Student: A histidine gives Hpt phosphotransfer domains their name, and one lies in the site on our target, an Hpt domain-containing protein from Roseobacteraceae.

The target sequence is MTKDIIDPTVFEELCAAMGEDFVRELAATFLDDAENMFAELKGSVKNQDADTYRRAAHSIKSNAQTFGAITLSEQARDIELSGEIDGAAVDVLRATFDQTATALTGLLNG

The starting 72-residue minibinder is MSKEERKKLRKLKRKFRREIRELYEKFKDLDDPQFQRKIKIFAAIAKKDPPLRFVEKAYEEFLKVREEIESQ

Structure prediction before any mutation:
Amino acid sequence: MTKDIIDPTVFEELCAAMGEDFVRELAATFLDDAENMFAELKGSVKNQDADTYRRAAHSIKSNAQTFGAITLSEQARDIELSGEIDGAAVDVLRATFDQTATALTGLLNG
Amino acid sequence: MSKEERKKLRKLKRKFRREIRELYEKFKDLDDPQFQRKIKIFAAIAKKDPPLRFVEKAYEEFLKVREEIESQ
């Protein structure tokens, strides 16, 4: 069960309220910006920079919530609140993001 | 994100939140469920801490929505 990578209720409400064209643009912006967020997050692990680590995770969480990307949002929240820098957690989050990107692209192209 | 971009983001979010409130107060008695849904979504976006480009896109769309409802 690929359960709740994207919550369809949240995503459908977003599209119904704002229109598919705007949601497509917003999603493309999120996916593009996420590359920079992950670069910051990975760099923060290398540099042991707790502030950047927390801030990057917070940004990923916030963007994920907009689209109903539940698993991504929960993992980002755990990173944000953890208090310890954990590179393995960042690798897991990246894998979830890749699944999220695939799901968003599928929803907006189908 | 640069220090300049973070400062610009904070200013834009503050402006966006204020303008959302003003538009809501102006039209809250209008029986327009689609408008109410859009306002809730804009408010949720403005409350979060997304990158500057994300907020800029949302604000641009908000301006279109404002133009549409004010011209009716």

How do they meet?

Tutor: Every structure and outcome here comes from modelling and scoring interfaces, not from measurement. Binder helix 2 covers target Leu14, Ala17 and Met18, and the following loop passes target His58. On helix 3, binder Phe54 sits in a largely hydrophobic pocket of target Leu26, Phe30, Asn63, Thr66 and Phe67. This design is our first template, and only a superior variant replaces it.

Student: What about tyrosine in place of both Arg6 and Arg37, with asparagine in place of Asp49?

Tutor: Computed binding goes down sharply. In the template, Arg6 lies near the like-charged target Arg55, Arg37 rests on target Ala17, and Asp49 meets target His58 and Ser59. The variant cannot be placed reliably, so the cause is unclear.

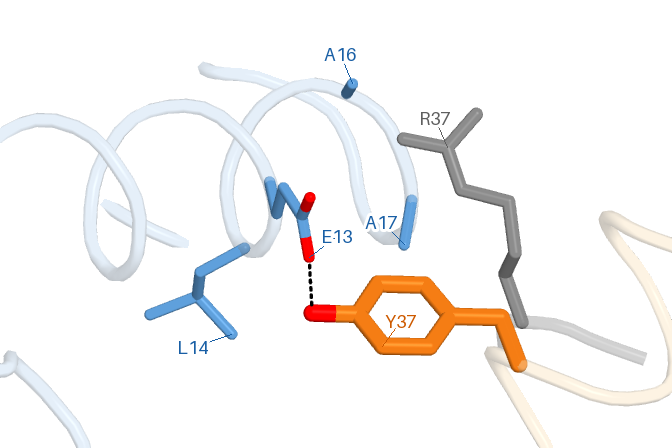
Tyrosine (orange) in place of binder Arg37 (gray), with target Glu13, Leu14, Ala16 and Ala17 (blue). Throughout, dashed lines are the polar contacts of just the one model drawn; a bond that most other predictions lack is treated as absent in the text.

Student: And tyrosine in place of both Lys38 and Phe54, with glutamine in place of Glu61?

Tutor: Predicted binding is much weaker, with no dependable pose. Lys38 normally touches target Ala17 and Met18, and Glu61 target Phe22. Burying a hydroxyl in the pocket may be costly, but that mutation is not isolated.

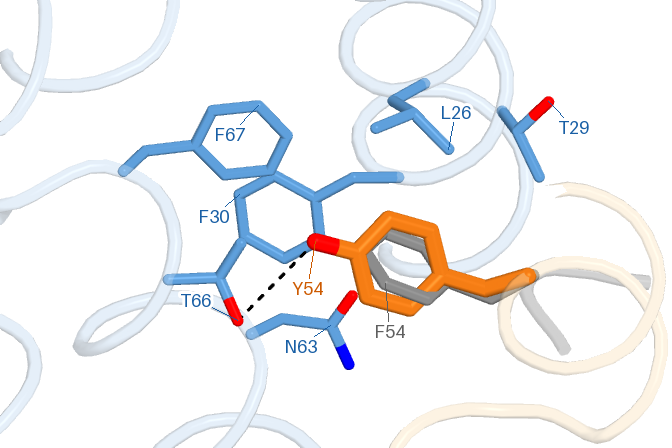
Tyrosine in place of binder Phe54, with target Leu26, Phe30 and Phe67.

Student: Leucine in place of Gln34 and methionine in place of Lys48?

Tutor: The pair is far inferior by the score, and its placement is uncertain. Leucine's side chain cannot reproduce Gln34's hydrogen bonds to the backbone of target Ala16 and Ala17, and methionine removes a charge beside target Ser62.

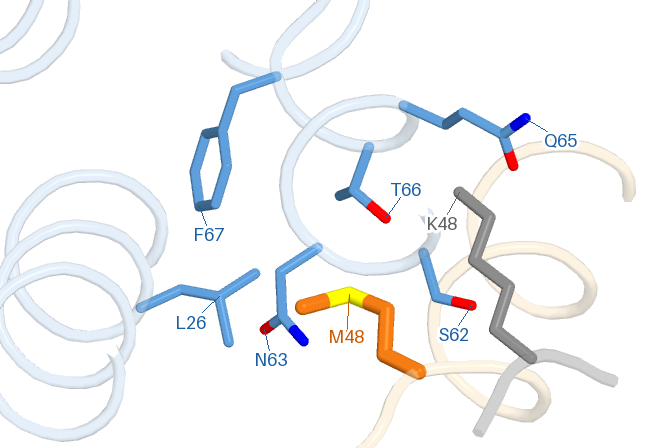
Methionine in place of binder Lys48, with target Ser62, Gln65 and Thr66.

Student: What of threonine in place of Lys48 and leucine in place of Phe54?

Tutor: This variant underperforms in silico. Threonine still touches target Ser62. Leucine keeps target Leu26 and Phe30 but loses Asn63, Thr66 and Phe67, suggesting that it spans too little of the pocket.

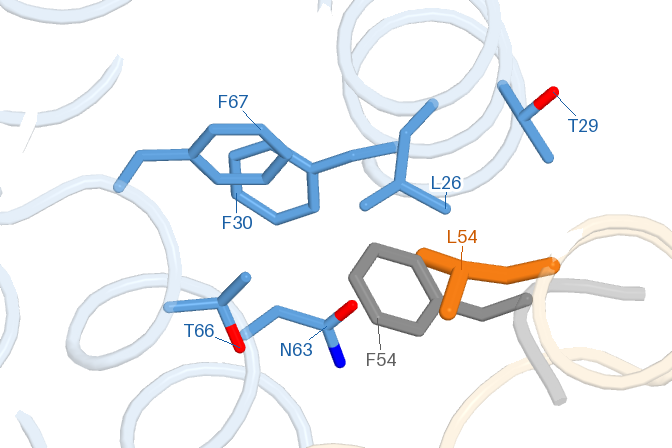
Leucine in place of binder Phe54, with target Leu26, Phe30 and Phe67.

Student: Isoleucine in place of Lys48 and glutamine in place of Lys57?

Tutor: That is computed to be highly unfavorable. Lys48 touches target Ser62, while Lys57 only grazes the area around target Glu25. Losing positive charge near an acidic surface may matter, though no trustworthy pose shows it.

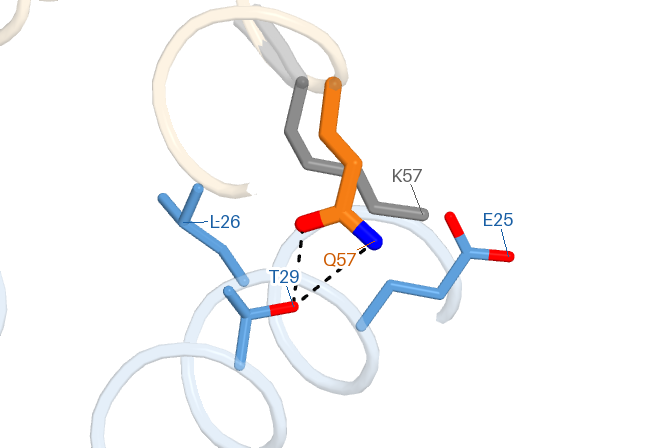
Glutamine in place of binder Lys57, with target Glu25, Leu26 and Thr29.

Student: How about tyrosine in place of Arg6 and glutamine in place of Phe54?

Tutor: Computed binding drops steeply, and the docking is unresolved. Any relief of repulsion from target Arg55 is plausibly outweighed by offering a polar amide to the greasy pocket.

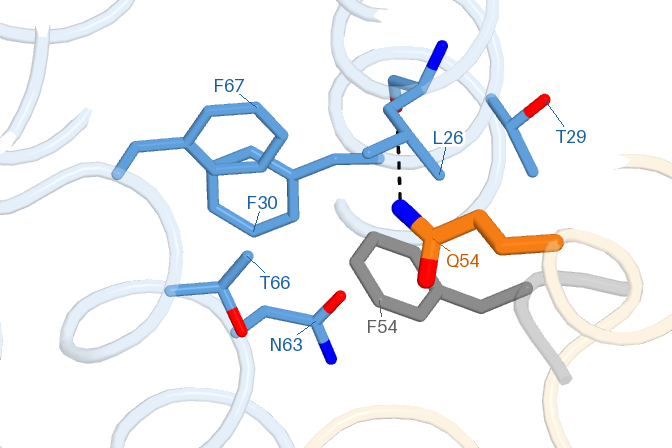
Glutamine in place of binder Phe54, with target Leu26, Phe30 and Phe67.

Student: Valine in place of Phe54 and tryptophan in place of Glu61?

Tutor: Predicted binding is weaker. Valine is probably too short for the pocket, and without a reliable pose we cannot tell whether tryptophan inherits the contact with target Phe22.

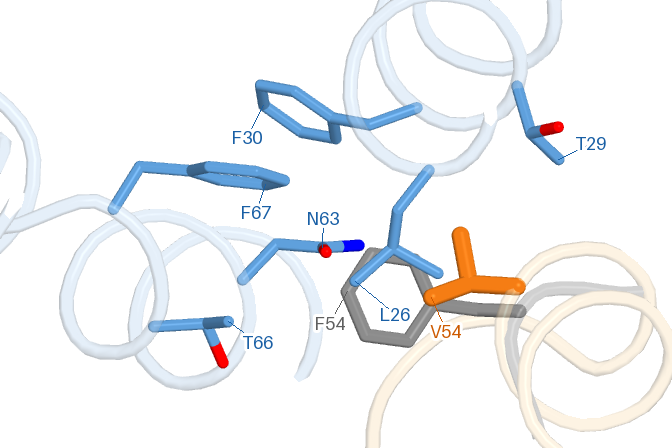
Valine in place of binder Phe54, with target Leu26, Phe30 and Phe67.

Student: And alanine in place of Lys38 with arginine in place of Phe42?

Tutor: They underperform heavily in silico, leaving no settled arrangement. Both original residues lie against target Met18, so shortening one and charging the other probably spoils its nonpolar cover.

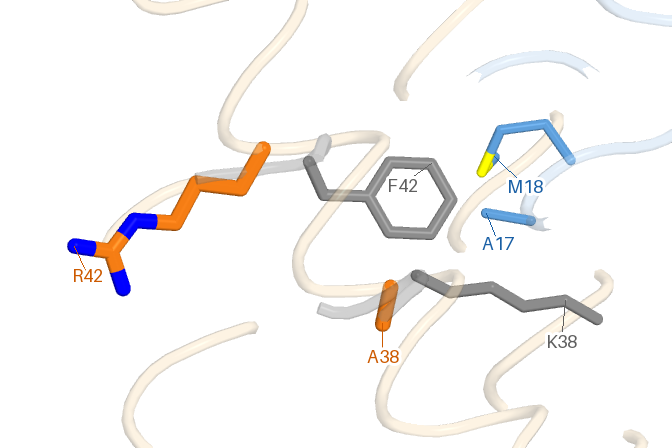
Alanine in place of binder Lys38 and arginine in place of Phe42, laid onto the template's pose, with target Ala17 and Met18.

Student: Alanine in place of Gln34 and leucine in place of Ile41?

Tutor: By the score, this is far inferior. Alanine gives up Gln34's hydrogen bonding, and leucine branches differently where Ile41 meets target Leu14 and Met18. The model is too uncertain to separate these effects.

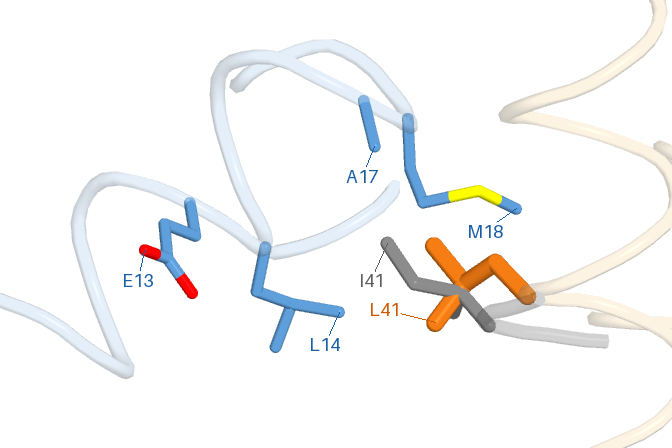
Leucine in place of binder Ile41, with target Leu14, Ala17 and Met18.

Student: What about histidine in place of Arg6, arginine in place of Lys48 and threonine in place of Pro51?

Tutor: Predicted binding is much stronger, and this becomes the template. His6 makes no lasting contact, but the like-charge pairing with target Arg55 is gone. Arg48 keeps target Ser62, reaches Gln65 and hydrogen-bonds to Thr66. Thr51 retains proline's contacts with target Asp33 and Met37, adding a hydrogen bond to Asp33. Binder Lys57 also gains a salt bridge to target Glu25. Better polar matching seems responsible, though no single mutation can claim it.

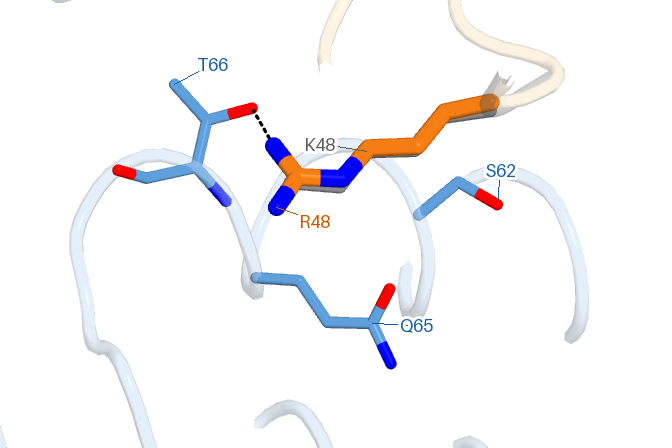
Arginine in place of binder Lys48, with target Ser62, Gln65 and Thr66.

Student: On that template, arginine in place of Gln34 and isoleucine in place of Arg53?

Tutor: Computed binding falls a long way, with no credible pose. Gln34 bonds to the backbone of target Ala16, and Arg53 forms salt bridges with target Asp32 and Asp33, which isoleucine cannot make.

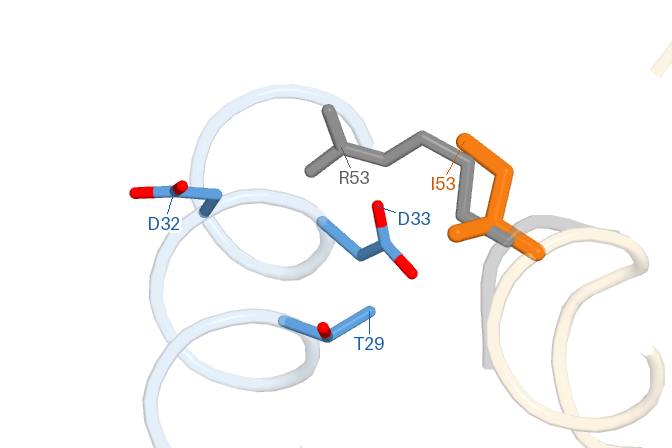
Isoleucine in place of binder Arg53, with target Thr29, Asp32 and Asp33.

Student: Lysine in place of Arg53 and tyrosine in place of Lys57?

Tutor: The combination is computed to be very unfavorable. Lysine keeps a charge for the target aspartates, but tyrosine cannot form the salt bridge to target Glu25. The new contacts are undetermined.

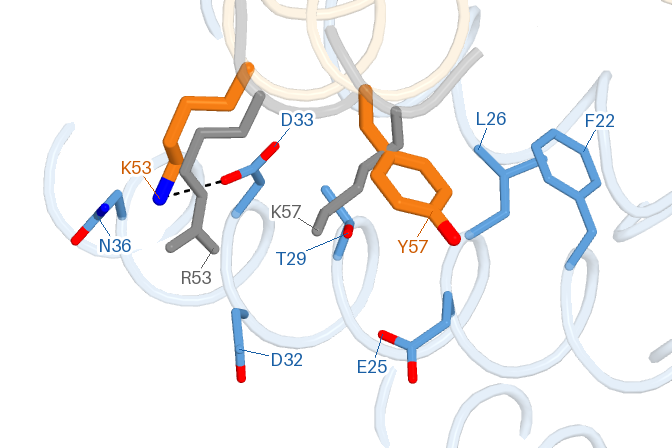
Lysine in place of binder Arg53 and tyrosine in place of Lys57, with target Glu25, Asp32 and Asp33.

Student: And lysine in place of Arg53, alanine in place of Lys57 and tyrosine in place of Ala58?

Tutor: It greatly underperforms the template in silico. Lys53 still pairs with target Asp32, but the salt bridges to target Asp33 and Glu25 disappear. Tyr58 gains packing against target Phe22 and Leu26, apparently too little to compensate.

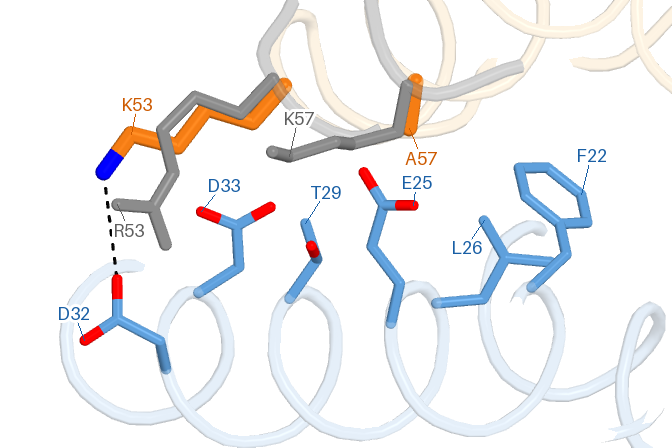
Lysine in place of binder Arg53 and alanine in place of Lys57, with target Glu25, Asp32 and Asp33.

Student: Leucine in place of Lys38 and methionine in place of Phe54?

Tutor: Predicted binding is far weaker. This alters both the cover over target Ala17 and Met18 and the pocket's occupant, and no firm pose tells us which matters.

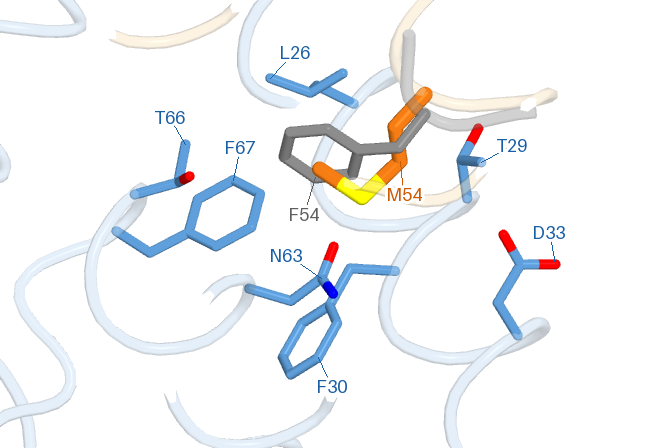
Methionine in place of binder Phe54, with target Leu26, Phe30 and Phe67.

Student: What of tyrosine in place of Thr51, methionine in place of Ala58 and isoleucine in place of Glu61?

Tutor: The variant is markedly inferior by the score. Tyr51 trades the hydrogen bond to target Asp33 for one to Glu40, Met58 reaches target Leu26, and Ile61 stays on target Phe22. The lost bond may matter, but the contacts hardly explain so large a fall.

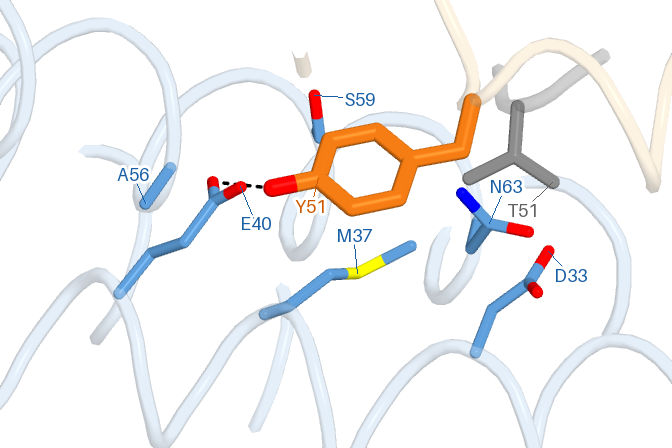
Tyrosine in place of binder Thr51, with target Asp33, Met37 and Glu40.

Student: Leucine in place of Gln34 and methionine in place of Phe54?

Tutor: Computed binding goes up, making this the template. Leu34 exchanges a hydrogen bond to target Ala16 for nonpolar contact with Ala17. Flexible Met54 keeps target Leu26, Phe30 and Phe67, gaining Thr29 while losing Asn63 and Thr66. Target Glu13 gains a salt bridge from binder Arg37 and contact with binder Ile41. Both mutations appear in earlier, inferior variants, so their effects may depend on their partners, or those partners may be at fault.

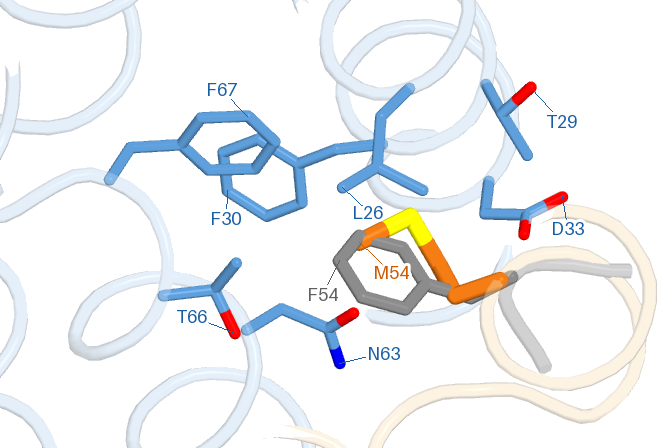
Methionine in place of binder Phe54, with target Leu26, Thr29, Phe30 and Phe67.

Student: How about lysine in place of Ala44 and valine in place of Pro50?

Tutor: This outperforms the template in silico and replaces it. Position 44 has no persistent target contact either way. Val50 rests against target Asn63, which proline only brushes, and binder Met54 reaches target Thr66, although binder Asp49 loses a backbone hydrogen bond to target Ser62. A snugger loop is plausible, but Lys44 may contribute too.

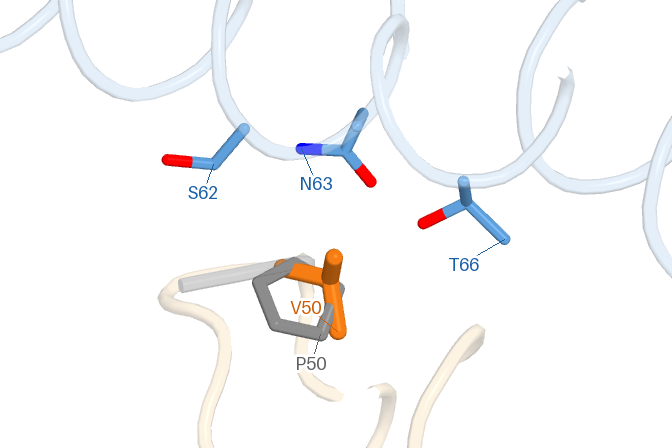
Valine in place of binder Pro50, with target Ser62, Asn63 and Thr66.

Student: Valine in place of Ile45, tyrosine in place of Met54 and proline in place of Glu61?

Tutor: These are computed to be strongly unfavorable, and the complex is poorly defined. Ile45 only skims target Leu26 and Thr66. Tyrosine may again suit the pocket poorly, and proline could distort helix 3 beside target Phe22.

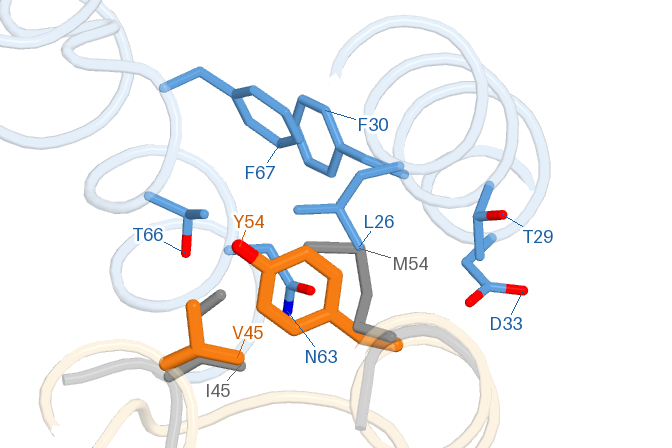
Tyrosine in place of binder Met54 and valine in place of Ile45, laid onto the template's pose, with target Leu26, Phe30 and Thr66.

Student: Glycine in place of Val50 and alanine in place of Thr51?

Tutor: Predicted binding is weaker. The smaller residues lose close contact and hydrogen bonding with target Asn63 and Asp33. New hydrogen bonds from binder Arg48 and Asp49 to target Ser62, and from Arg48 to target Gln65, seem insufficient to repay that.

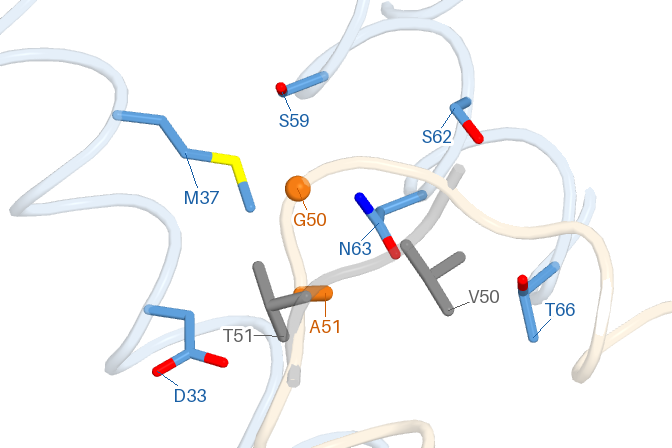
Glycine in place of binder Val50 and alanine in place of Thr51, with target Asp33, Met37 and Asn63.

Student: Which design comes out best overall?

Tutor: The template carrying His6, Leu34, Lys44, Arg48, Val50, Thr51 and Met54. Its modelled interface is confident, and its predicted binding is far stronger than the starting design's.

Its sequence is MSKEEHKKLRKLKRKFRREIRELYEKFKDLDDPLFQRKIKIFAKIAKRDVTLRMVEKAYEEFLKVREEIESQ

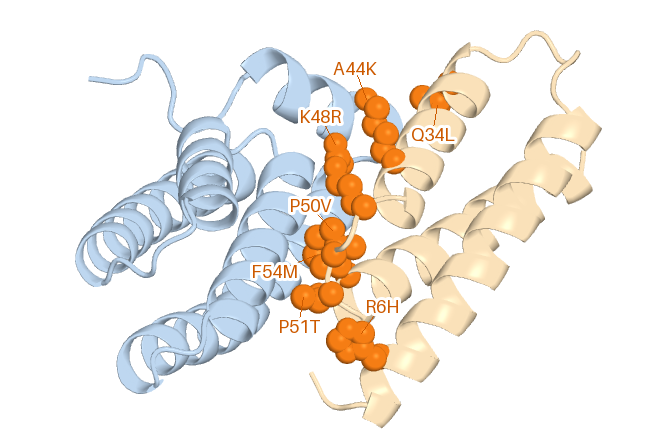
The final complex, with the target pale blue, the binder pale orange and side chains that differ from the start as orange spheres.

Student: So what does this target want from a binder?

Tutor: The predictions favor a hydrophobic side chain at binder position 54 that spans target Leu26, Phe30 and Phe67, as methionine or phenylalanine does. They also favor nonpolar cover over target Leu14, Ala17 and Met18, supplied by binder Leu34, Ile41, Phe42 and the long side chain of Lys38.

Around that core, they favor positive charges facing the target's acids: binder Arg37 at Glu13, Arg53 at Asp32 and Asp33, and possibly Lys57 near Glu25. The preferred loop has Arg48 at target Gln65, Val50 at target Asn63 and Thr51 hydrogen-bonding to target Asp33.

They disfavor short, polar or hydroxyl-bearing residues at 54, a charge at 42, shrinking 50 and 51, and trading salt bridges for bulk. Because the mutations always come in groups, each of these preferences remains an inference.